Fitting a nanobody to ribosomal protein uS10

How can a binder cover greasy side chains without stranding the polar groups beside them? That is the problem posed by this site on the small ribosomal subunit protein uS10 from Mycoplasma, where a helix mixes hydrocarbon with charge and a neighbouring strand and loop expose their backbone. Every structure and binding effect described here is predicted by computation, not measured.

The target sequence is: MAKVTIKVKAFEASLVDAAALKIVETAKAAGAKVSGPVPLPTKREVFTVLKSVHVNKKSREQFEIRTNKRLIKLAEVSAELMDKLQRLNLPSGVKVEVINK

The starting nanobody is: EVQLQASGGGFVQPGGSLRLSCAASGATSGFIIMGWFRQAPGKEREFVSAISVSDGDRHYYADSVKGRFTISRDNSKNTVYLQMNSLRAEDTATYYCAWLEVDPSGSSYLYWGQGTQVTVSS

Computed backbone of the complex, before any changes:
């Protein structure tokens, strides 16, 4: 039986949490042991831009992008479960990284 | 230990509406994700909707129900709702609420309510 670590990433917390719920439900229904989803530190990227080229030069604005991450560890993963996880219909904008360790 | 009570199912004609509710008791502190799944006879259980306990109004829906179903939560009552509009025959299923809790050690607990039957038929 394999052990698998899954990282789920999205710019919106609701997307990452919905994906995590689907993964956990699928794994538990297949009899795997599940740990998580554990929140990992949110990655923040901050960008500074001028608000407009037609506005007074004193105008500035900061934007931030947050990458929400969840870690899920699975044990006792069957080949059938692995296939289901690869076929799982996840929200657009969700990135999933599968680590076989 | 979390106990979930789901209600609001019933018989409705196509195009009709139903509102499901799921009340949680015995909740502990920790990370919580709430959602709805459904299962039609002879089919695998499928995801319907989820709601995050984080800030914001963001919710997620399966493509088959997007635009017709709305999930919401009443924080003061520990209750999640699924408003189902424009119901179709293919929405006929037993609907289960789900409560995913992760304790501080990282242990994952998935609790299920008893199913509530939704039948959409002419």
């Amino acid at each position: 039986m394999a052990k698998v670590t899954i990282k789920v990433k999205a710019f919106e917390a609701s997307l990452v949490d919905a994906a995590a719920l689907k993964i956990v439900e699928t794994a538990k229904a297949a009899g795997a042991k599940v740990s998580g989803p554990v929140p990992l530190p949110t990655k923040r990227e901050v960008f500074t831009v001028l608000k407009s080229v037609h506005v007074n030069k004193k105008s500035r604005e900061q934007f931030e992008i947050r990458t929400n991450k969840r870690l899920i560890k699975l044990a006792e993963v069957s080949a059938e479960l692995m296939d289901k996880l690869q076929r799982l219909n996840l929200p657009s904008g969700v990135k999933v990284e599968v680590i076989n360790k | 230990e979390v106990q979930l009570q789901a209600s609001g199912g019933g018989f409705v004609q196509p195009g009709g509406s139903l509102r499901l509710s799921c009340a949680a008791s015995g909740a502990t502190s920790g990370f919580i994700i709430m959602g709805w799944f459904r299962q039609a006879p002879g089919k695998e259980r499928e995801f319907v909707s989820a709601i995050s306990v984080s800030d914001g109004d963001r919710h997620y829906y399966a493509d088959s129900v997007k635009g017709r179903f709305t999930i919401s939560r009443d924080n003061s009552k520990n209750t999640v709702y699924l408003q189902m509009n424009s119901l179709r025959a293919e929405d006929t299923a037993t609907y289960y609420c789900a409560w995913l809790e992760v304790d501080p050690s990282g242990s994952s607990y998935l609790y299920w309510g008893q199913g509530t039957q939704v039948t959409v038929s002419s």

Numbering runs sequentially along each chain, with no antibody scheme. At the start, the binder's framework and its three loops, CDR1 to CDR3, meet the target's helical surface from Ser14 to Lys28, with CDR3 also reaching the target's Val34 to Pro37. Each variant is built on the baseline, the best design so far, and compared with it. All replacements are in the binder.

1. What does Ile33Lys/Gly35Ile/Gly106Ser/Ser108Tyr do? In CDR1, Ile33 rests on the target's Asp17 and Leu21, and Gly35 grazes Leu21. In CDR3, Gly106 hydrogen-bonds to the target's Ser35 and Gly36, while Ser108 bonds to its Lys28 and Gly36 and lies against the strand. Result: Computed binding goes down sharply, and no reliable pose emerges. Three small residues grow at once, so crowding is plausible, but no single replacement can be blamed.

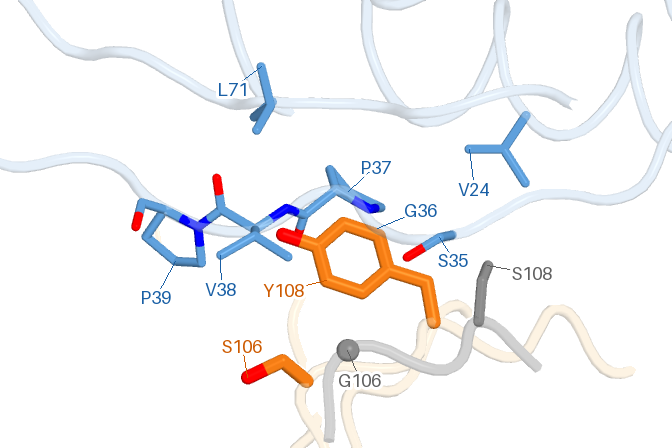
Ser108Tyr and Gly106Ser, overlaid on the earlier pose near the target's Ser35, Gly36 and Pro37, with old side chains gray, new ones orange and target residues blue. Throughout, dashed lines are the polar contacts of just the one model drawn; the discussion ignores those that don't recur across predictions.

2. How does Tyr109Lys fare, at a CDR3 position with no steady target contact? Result: The variant is predicted to bind better and becomes the baseline. Lys109 only brushes the target's Lys28, so the benefit is probably indirect, perhaps through loop shape. The binder's Ser108 gains a hydrogen bond to the backbone of target Val34, and Ile32 takes over from Phe31 on target Pro37, although Gly106 loses its bond to target Ser35.

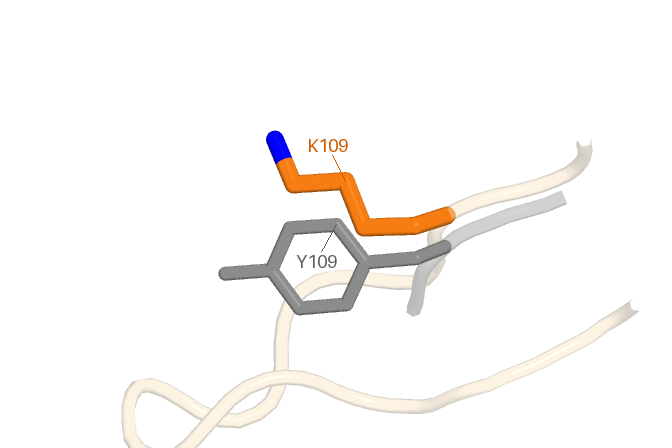
Tyr109Lys, with no target residue near enough to draw.

3. What follows from Arg58Phe, where the CDR2 arginine lies against the target's Ala13 and Ser14? Result: The variant is predicted to bind much worse, and its placement is uncertain. A flexible, charged side chain has become a rigid ring, but the contacts do not explain why that costs so much here.

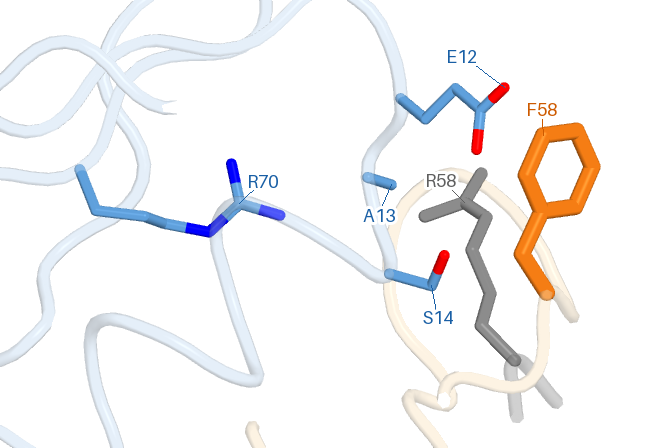
Arg58Phe beside the target's Glu12, Ala13, Ser14 and Arg70.

4. What happens with Leu110Ala? This CDR3 leucine leans on the target's Glu25 and Lys28. Result: Computed binding falls steeply, with no dependable pose. Glutamate and lysine have hydrocarbon stems beneath their charged tips, and alanine is probably too short to cover them.

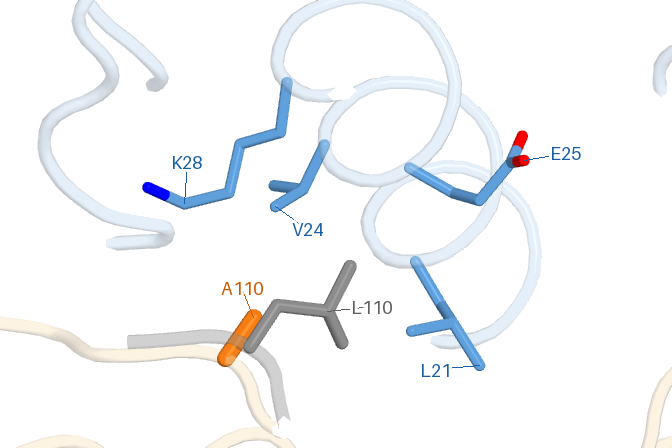
Leu110Ala, overlaid on the earlier pose near the target's Leu21, Val24, Glu25 and Lys28.

5. How does the site respond to Ile32Val/Ile33Arg/Gly35Tyr/Val102Leu? Ile32 contacts the target's Pro37, Ile33 its Asp17 and Leu21, and Val102 its Gly36, while Gly35 skims Leu21. Result: The design is predicted to bind far worse and finds no convincing position. Arginine could in principle pair with the target's Asp17, but charge and bulk beside its Leu21 may be costly. The four effects cannot be separated.

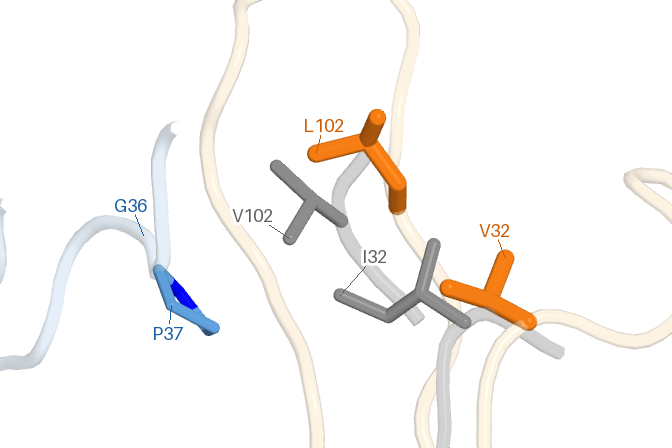
Val102Leu and Ile32Val, overlaid on the earlier pose by the target's Gly36 and Pro37.

6. What comes of Ile32Val/Ile33Phe/Ser107Leu/Ser108Thr? The isoleucines cover the target's Pro37, Asp17 and Leu21. Ser107 just reaches its Val34 and Ser35, and Ser108 hydrogen-bonds to its Lys28, Val34 and Gly36. Result: There is a large drop in computed binding, and the pose is unresolved. Threonine keeps a hydroxyl but adds a methyl group that may not fit against the strand, though the other replacements could equally be responsible.

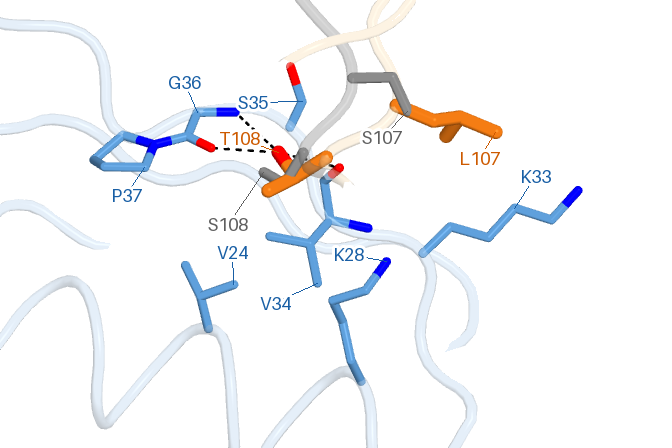
Ser108Thr and Ser107Leu near the target's Lys28, Val34, Ser35 and Gly36.

7. Where does Ile32Thr/Ser54Arg/Ser107Glu/Lys109Tyr lead? Ile32 sits on the target's Pro37. The others make only glancing contacts: Ser54 with target Asp17 and Arg70, Ser107 with Val34 and Ser35, and Lys109 with Lys28. Result: Computed binding goes down. Arg54 grazes the target's Pro39, and the other new residues make no steady contact. The binder gains contacts with target Ala18, Ser35 and Pro37, but Ser108 loses both bonds to target Val34. Restoring Tyr109 may be undoing the earlier gain, although it is not tested alone.

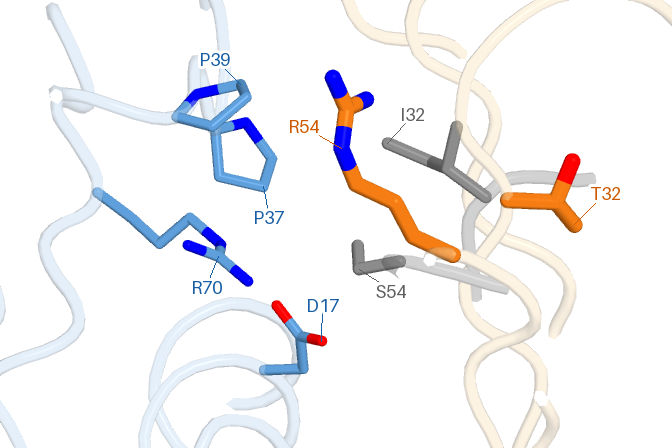
Ser54Arg and Ile32Thr with the target's Asp17, Pro37, Pro39 and Arg70.

8. What is the effect of Leu110Trp, which puts a large ring where leucine meets the target's Glu25 and Lys28? Result: The variant is predicted to bind much worse, with no trustworthy pose. Since alanine also fares poorly, the position seems to need a particular size and shape as well as hydrocarbon.

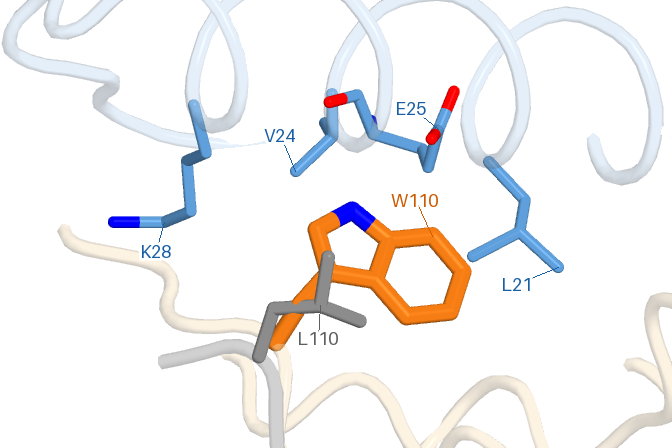
Leu110Trp, overlaid on the earlier pose against the target's Val24, Glu25 and Lys28.

9. What does Ser107Ile change, given that the serine hardly reaches the target's Val34 and Ser35? Result: This design is predicted to bind worse. Ile107 merely brushes target Val34, and a new backbone hydrogen bond from the binder's His59 to target Ser14 does not compensate. The greasy side chain probably finds too little surface to bury.

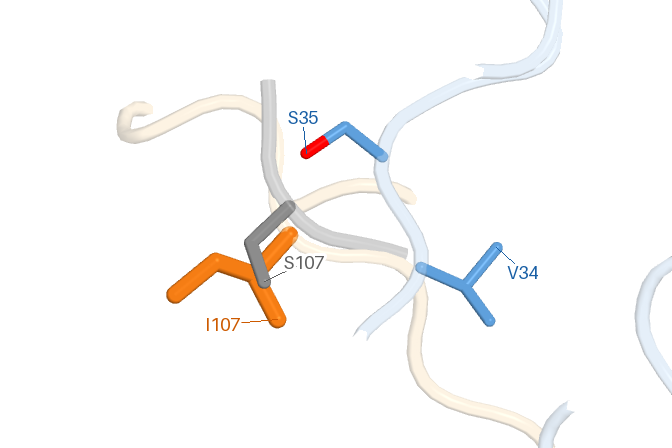
Ser107Ile next to the target's Val34 and Ser35.

10. And Ser108Asn, one polar residue for another? The serine's backbone bonds to the target's Lys28 and Val34, and its hydroxyl to the backbone of Val34 and Gly36. Result: Computed binding drops a long way, and no firm pose is found. Asparagine can also hydrogen-bond, but its longer, flat amide probably cannot occupy the spot that suits a small hydroxyl.

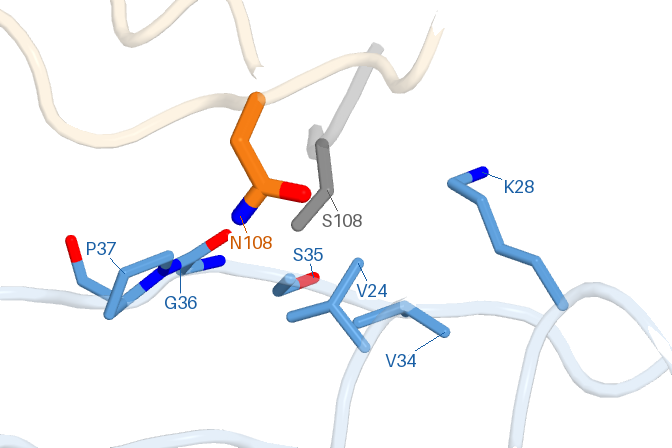
Ser108Asn, overlaid on the earlier pose among the target's Lys28, Val34, Ser35 and Gly36.

11. How does Ser54Trp/Ser107Trp/Ser108Tyr/Leu110Arg turn out? Ser54 and Ser107 touch the target only lightly, Ser108 bonds to its strand and loop, and Leu110 covers its Glu25 and Lys28. Result: The variant is predicted to bind far worse, without a credible pose. Any attraction between Arg110 and target Glu25 is not enough. Positions 108 and 110 are each sensitive alone, which makes them likely contributors.

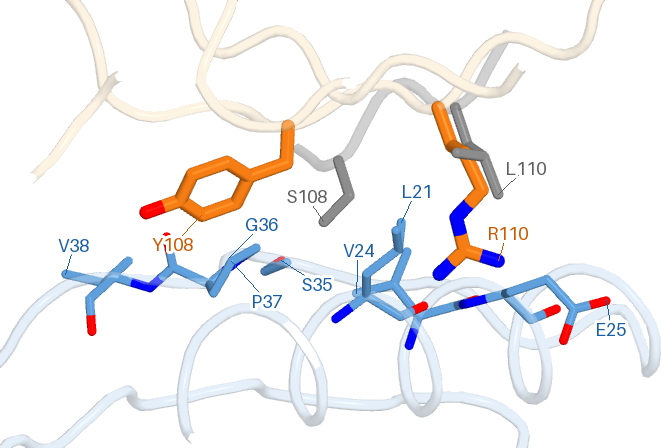
Ser108Tyr and Leu110Arg, overlaid on the earlier pose near the target's Val24, Glu25, Ser35 and Gly36.

12. What about Ile32Phe/Leu100Ser/Gly106Gln/Lys109Trp? Leu100, in CDR3, nestles among the target's Leu21, Val24 and Pro37. Ile32 also meets that proline, Gly106 bonds to the backbone of target Gly36, and Lys109 grazes target Lys28. Result: Computed binding is much lower, and the binder has no settled position. Serine at 100 would leave a hydrophobic patch uncovered, one possible cause among four.

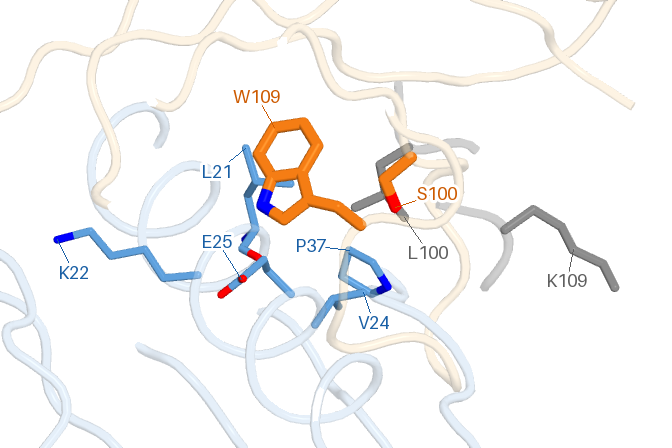
Leu100Ser and Lys109Trp, overlaid on the earlier pose near the target's Leu21, Val24, Glu25 and Pro37.

13. What does Ser54Val/Arg58Phe/Leu100Ile/Ser107Glu bring? The serines have only marginal contacts, Arg58 rests on the target's Ala13 and Ser14, and Leu100 on its Leu21, Val24 and Pro37. Result: The design is predicted to bind much worse, and the pose is unreliable. Isoleucine branches closer to the backbone than leucine and may fit the patch differently, but Arg58Phe alone already causes a large loss on this baseline.

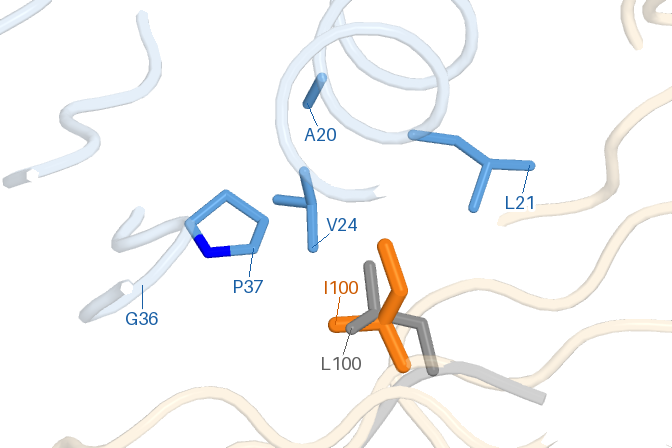
Leu100Ile facing the target's Ala20, Leu21, Val24 and Pro37.

14. How does Leu100Arg affect the contact with the target's Leu21, Val24 and Pro37? Result: Computed binding goes down heavily, leaving no clear pose. These three side chains offer no partner for a charge, so burying arginine among them probably costs its contact with water and returns little.

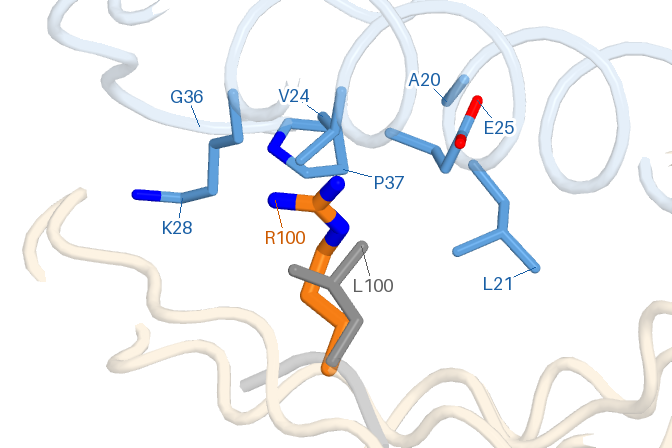
Leu100Arg, overlaid on the earlier pose by the target's Leu21, Val24, Glu25 and Pro37.

15. What results from Ser54Gln/Arg58Phe/Ser108Leu/Leu110Tyr? Ser54 skims the target's Asp17 and Arg70, Arg58 meets its Ala13 and Ser14, Ser108 bonds to its Lys28, Val34 and Gly36, and Leu110 lies on its Glu25 and Lys28. Result: The variant is predicted to bind far worse and cannot be placed with confidence. Leucine has no hydroxyl to offer the target backbone, and tyrosine may be too bulky at 110, but neither effect is isolated.

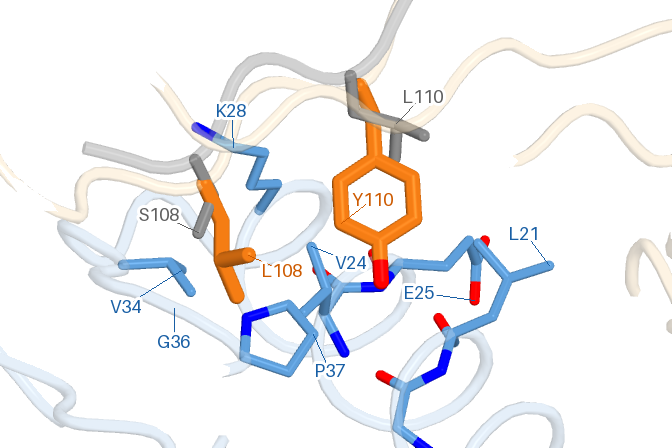
Ser108Leu and Leu110Tyr, overlaid on the earlier pose near the target's Glu25, Lys28, Val34 and Gly36.

16. What does Gly106Ser do alone, where glycine makes a backbone-to-backbone hydrogen bond with the target's Gly36? Result: Computed binding goes down. That bond disappears, and Ser106 only grazes target Ser35. Ser108 loses its hydroxyl bond to target Val34 and Ile32 leaves target Pro37, while Ala50, Asp55 and Val102 gain contacts with target Ala18, Ala13 and Pro37, respectively. Glycine probably permits a backbone shape that serine disfavors.

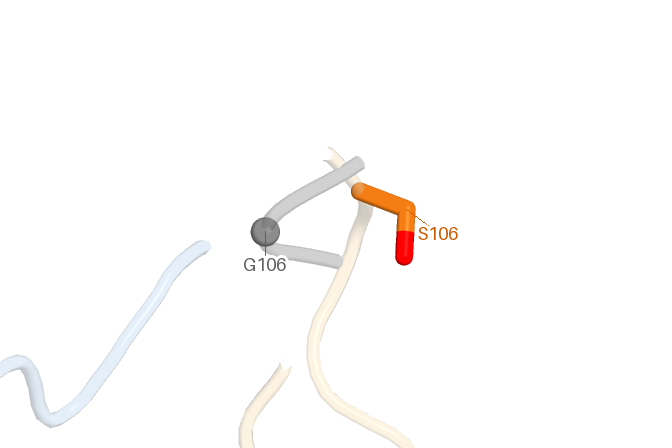
Gly106Ser, with no target residue close enough to appear.

17. What happens when Gly35Phe adds a ring at a position that just reaches the target's Leu21? Result: The design is predicted to bind much worse, and no dependable pose remains. As with isoleucine and tyrosine here, the likely trouble is space: the absence of a side chain may be what lets the target helix approach.

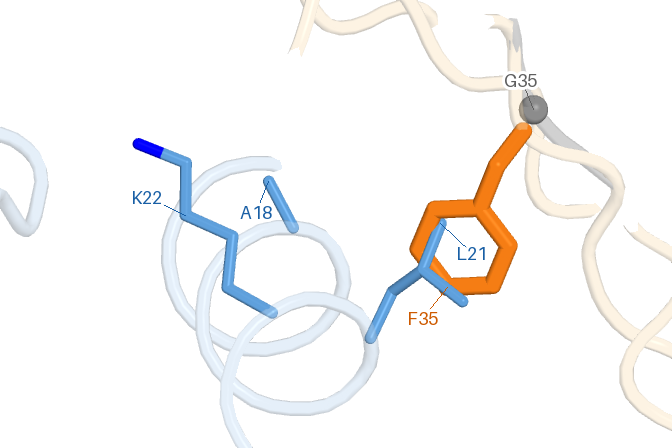
Gly35Phe, overlaid on the earlier pose near the target's Ala18, Leu21 and Lys22.

18. How does Arg58Phe/Glu101Lys/Pro104Ser/Ser107Glu fare? Arg58 lies on the target's Ala13 and Ser14, Ser107 brushes its Val34 and Ser35, and the CDR3 residues Glu101 and Pro104 have no steady contact. Result: The variant is predicted to bind better and becomes the baseline with all four replacements. Phe58 and Glu107 touch the same residues as their predecessors, and Lys101 and Ser104 stay clear, so the contacts do not explain the gain. Altered charge or flexibility in CDR3 might contribute. Given the loss with Arg58Phe alone, its effect appears to depend on the surrounding sequence.

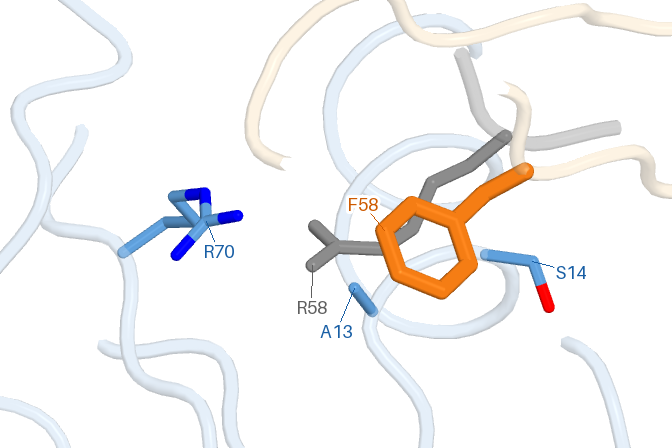
Arg58Phe near the target's Ala13, Ser14 and Arg70.

19. What does Phe58Leu do where the ring rests on the target's Ala13 and Ser14? Result: Computed binding goes up, and the replacement is kept. Leu58 holds both contacts, while the binder's Leu110 loses its contact with target Lys28. In this sequence, a smaller aliphatic side chain may sit more easily on these two small residues.

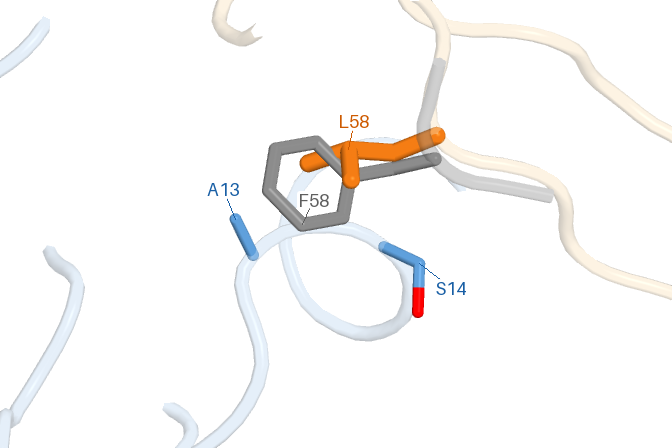
Phe58Leu beside the target's Ala13 and Ser14.

The best design is variant 19, which differs from the start by Arg58Leu/Glu101Lys/Pro104Ser/Ser107Glu/Tyr109Lys. It is predicted to bind far better than the starting nanobody, though confidence in its modelled interface is only moderate.

Its sequence is: EVQLQASGGGFVQPGGSLRLSCAASGATSGFIIMGWFRQAPGKEREFVSAISVSDGDLHYYADSVKGRFTISRDNSKNTVYLQMNSLRAEDTATYYCAWLKVDSSGESKLYWGQGTQVTVSS

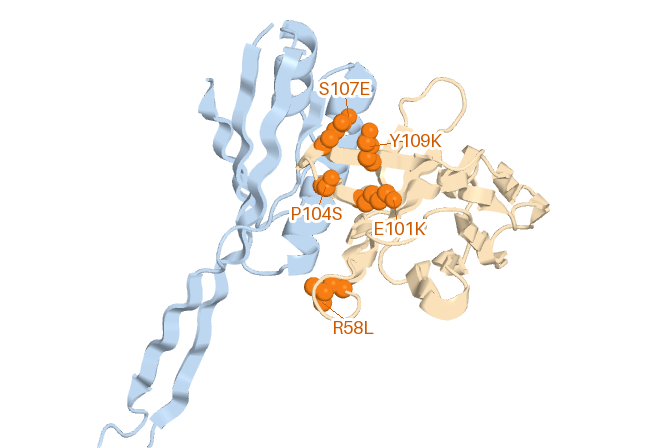
The whole final complex, with the target pale blue, the binder pale orange and the side chains that differ from the start as orange spheres.

What, then, does this target want? The predictions favor a close hydrophobic fit over its helix. The binder's Leu100 covers the target's Leu21, Val24 and Pro37, supported by Ile33 on Asp17 and Leu21, Ile32 on Pro37, and Leu110 on Glu25, with Gly35 apparently leaving room. The framework residues Phe37, Phe47, Tyr60 and Trp112 extend this surface, and Ser52 hydrogen-bonds to target Asp17, though none of these five is varied.

Along the target's strand and loop, the predictions favor small residues that meet the backbone: Gly106 for the target's Gly36, and Ser108 for its Val34 and Gly36. Nearer the edge, they favor lysine over tyrosine at 109 and leucine over phenylalanine at 58, while Lys101, Ser104 and Glu107 are supported only as part of a combination. They argue against bulk at binder positions 35 and 108, a side chain at 106, a charge at 100, a much smaller or larger residue at 110, and isoleucine at 107, where there seems to be little to bury.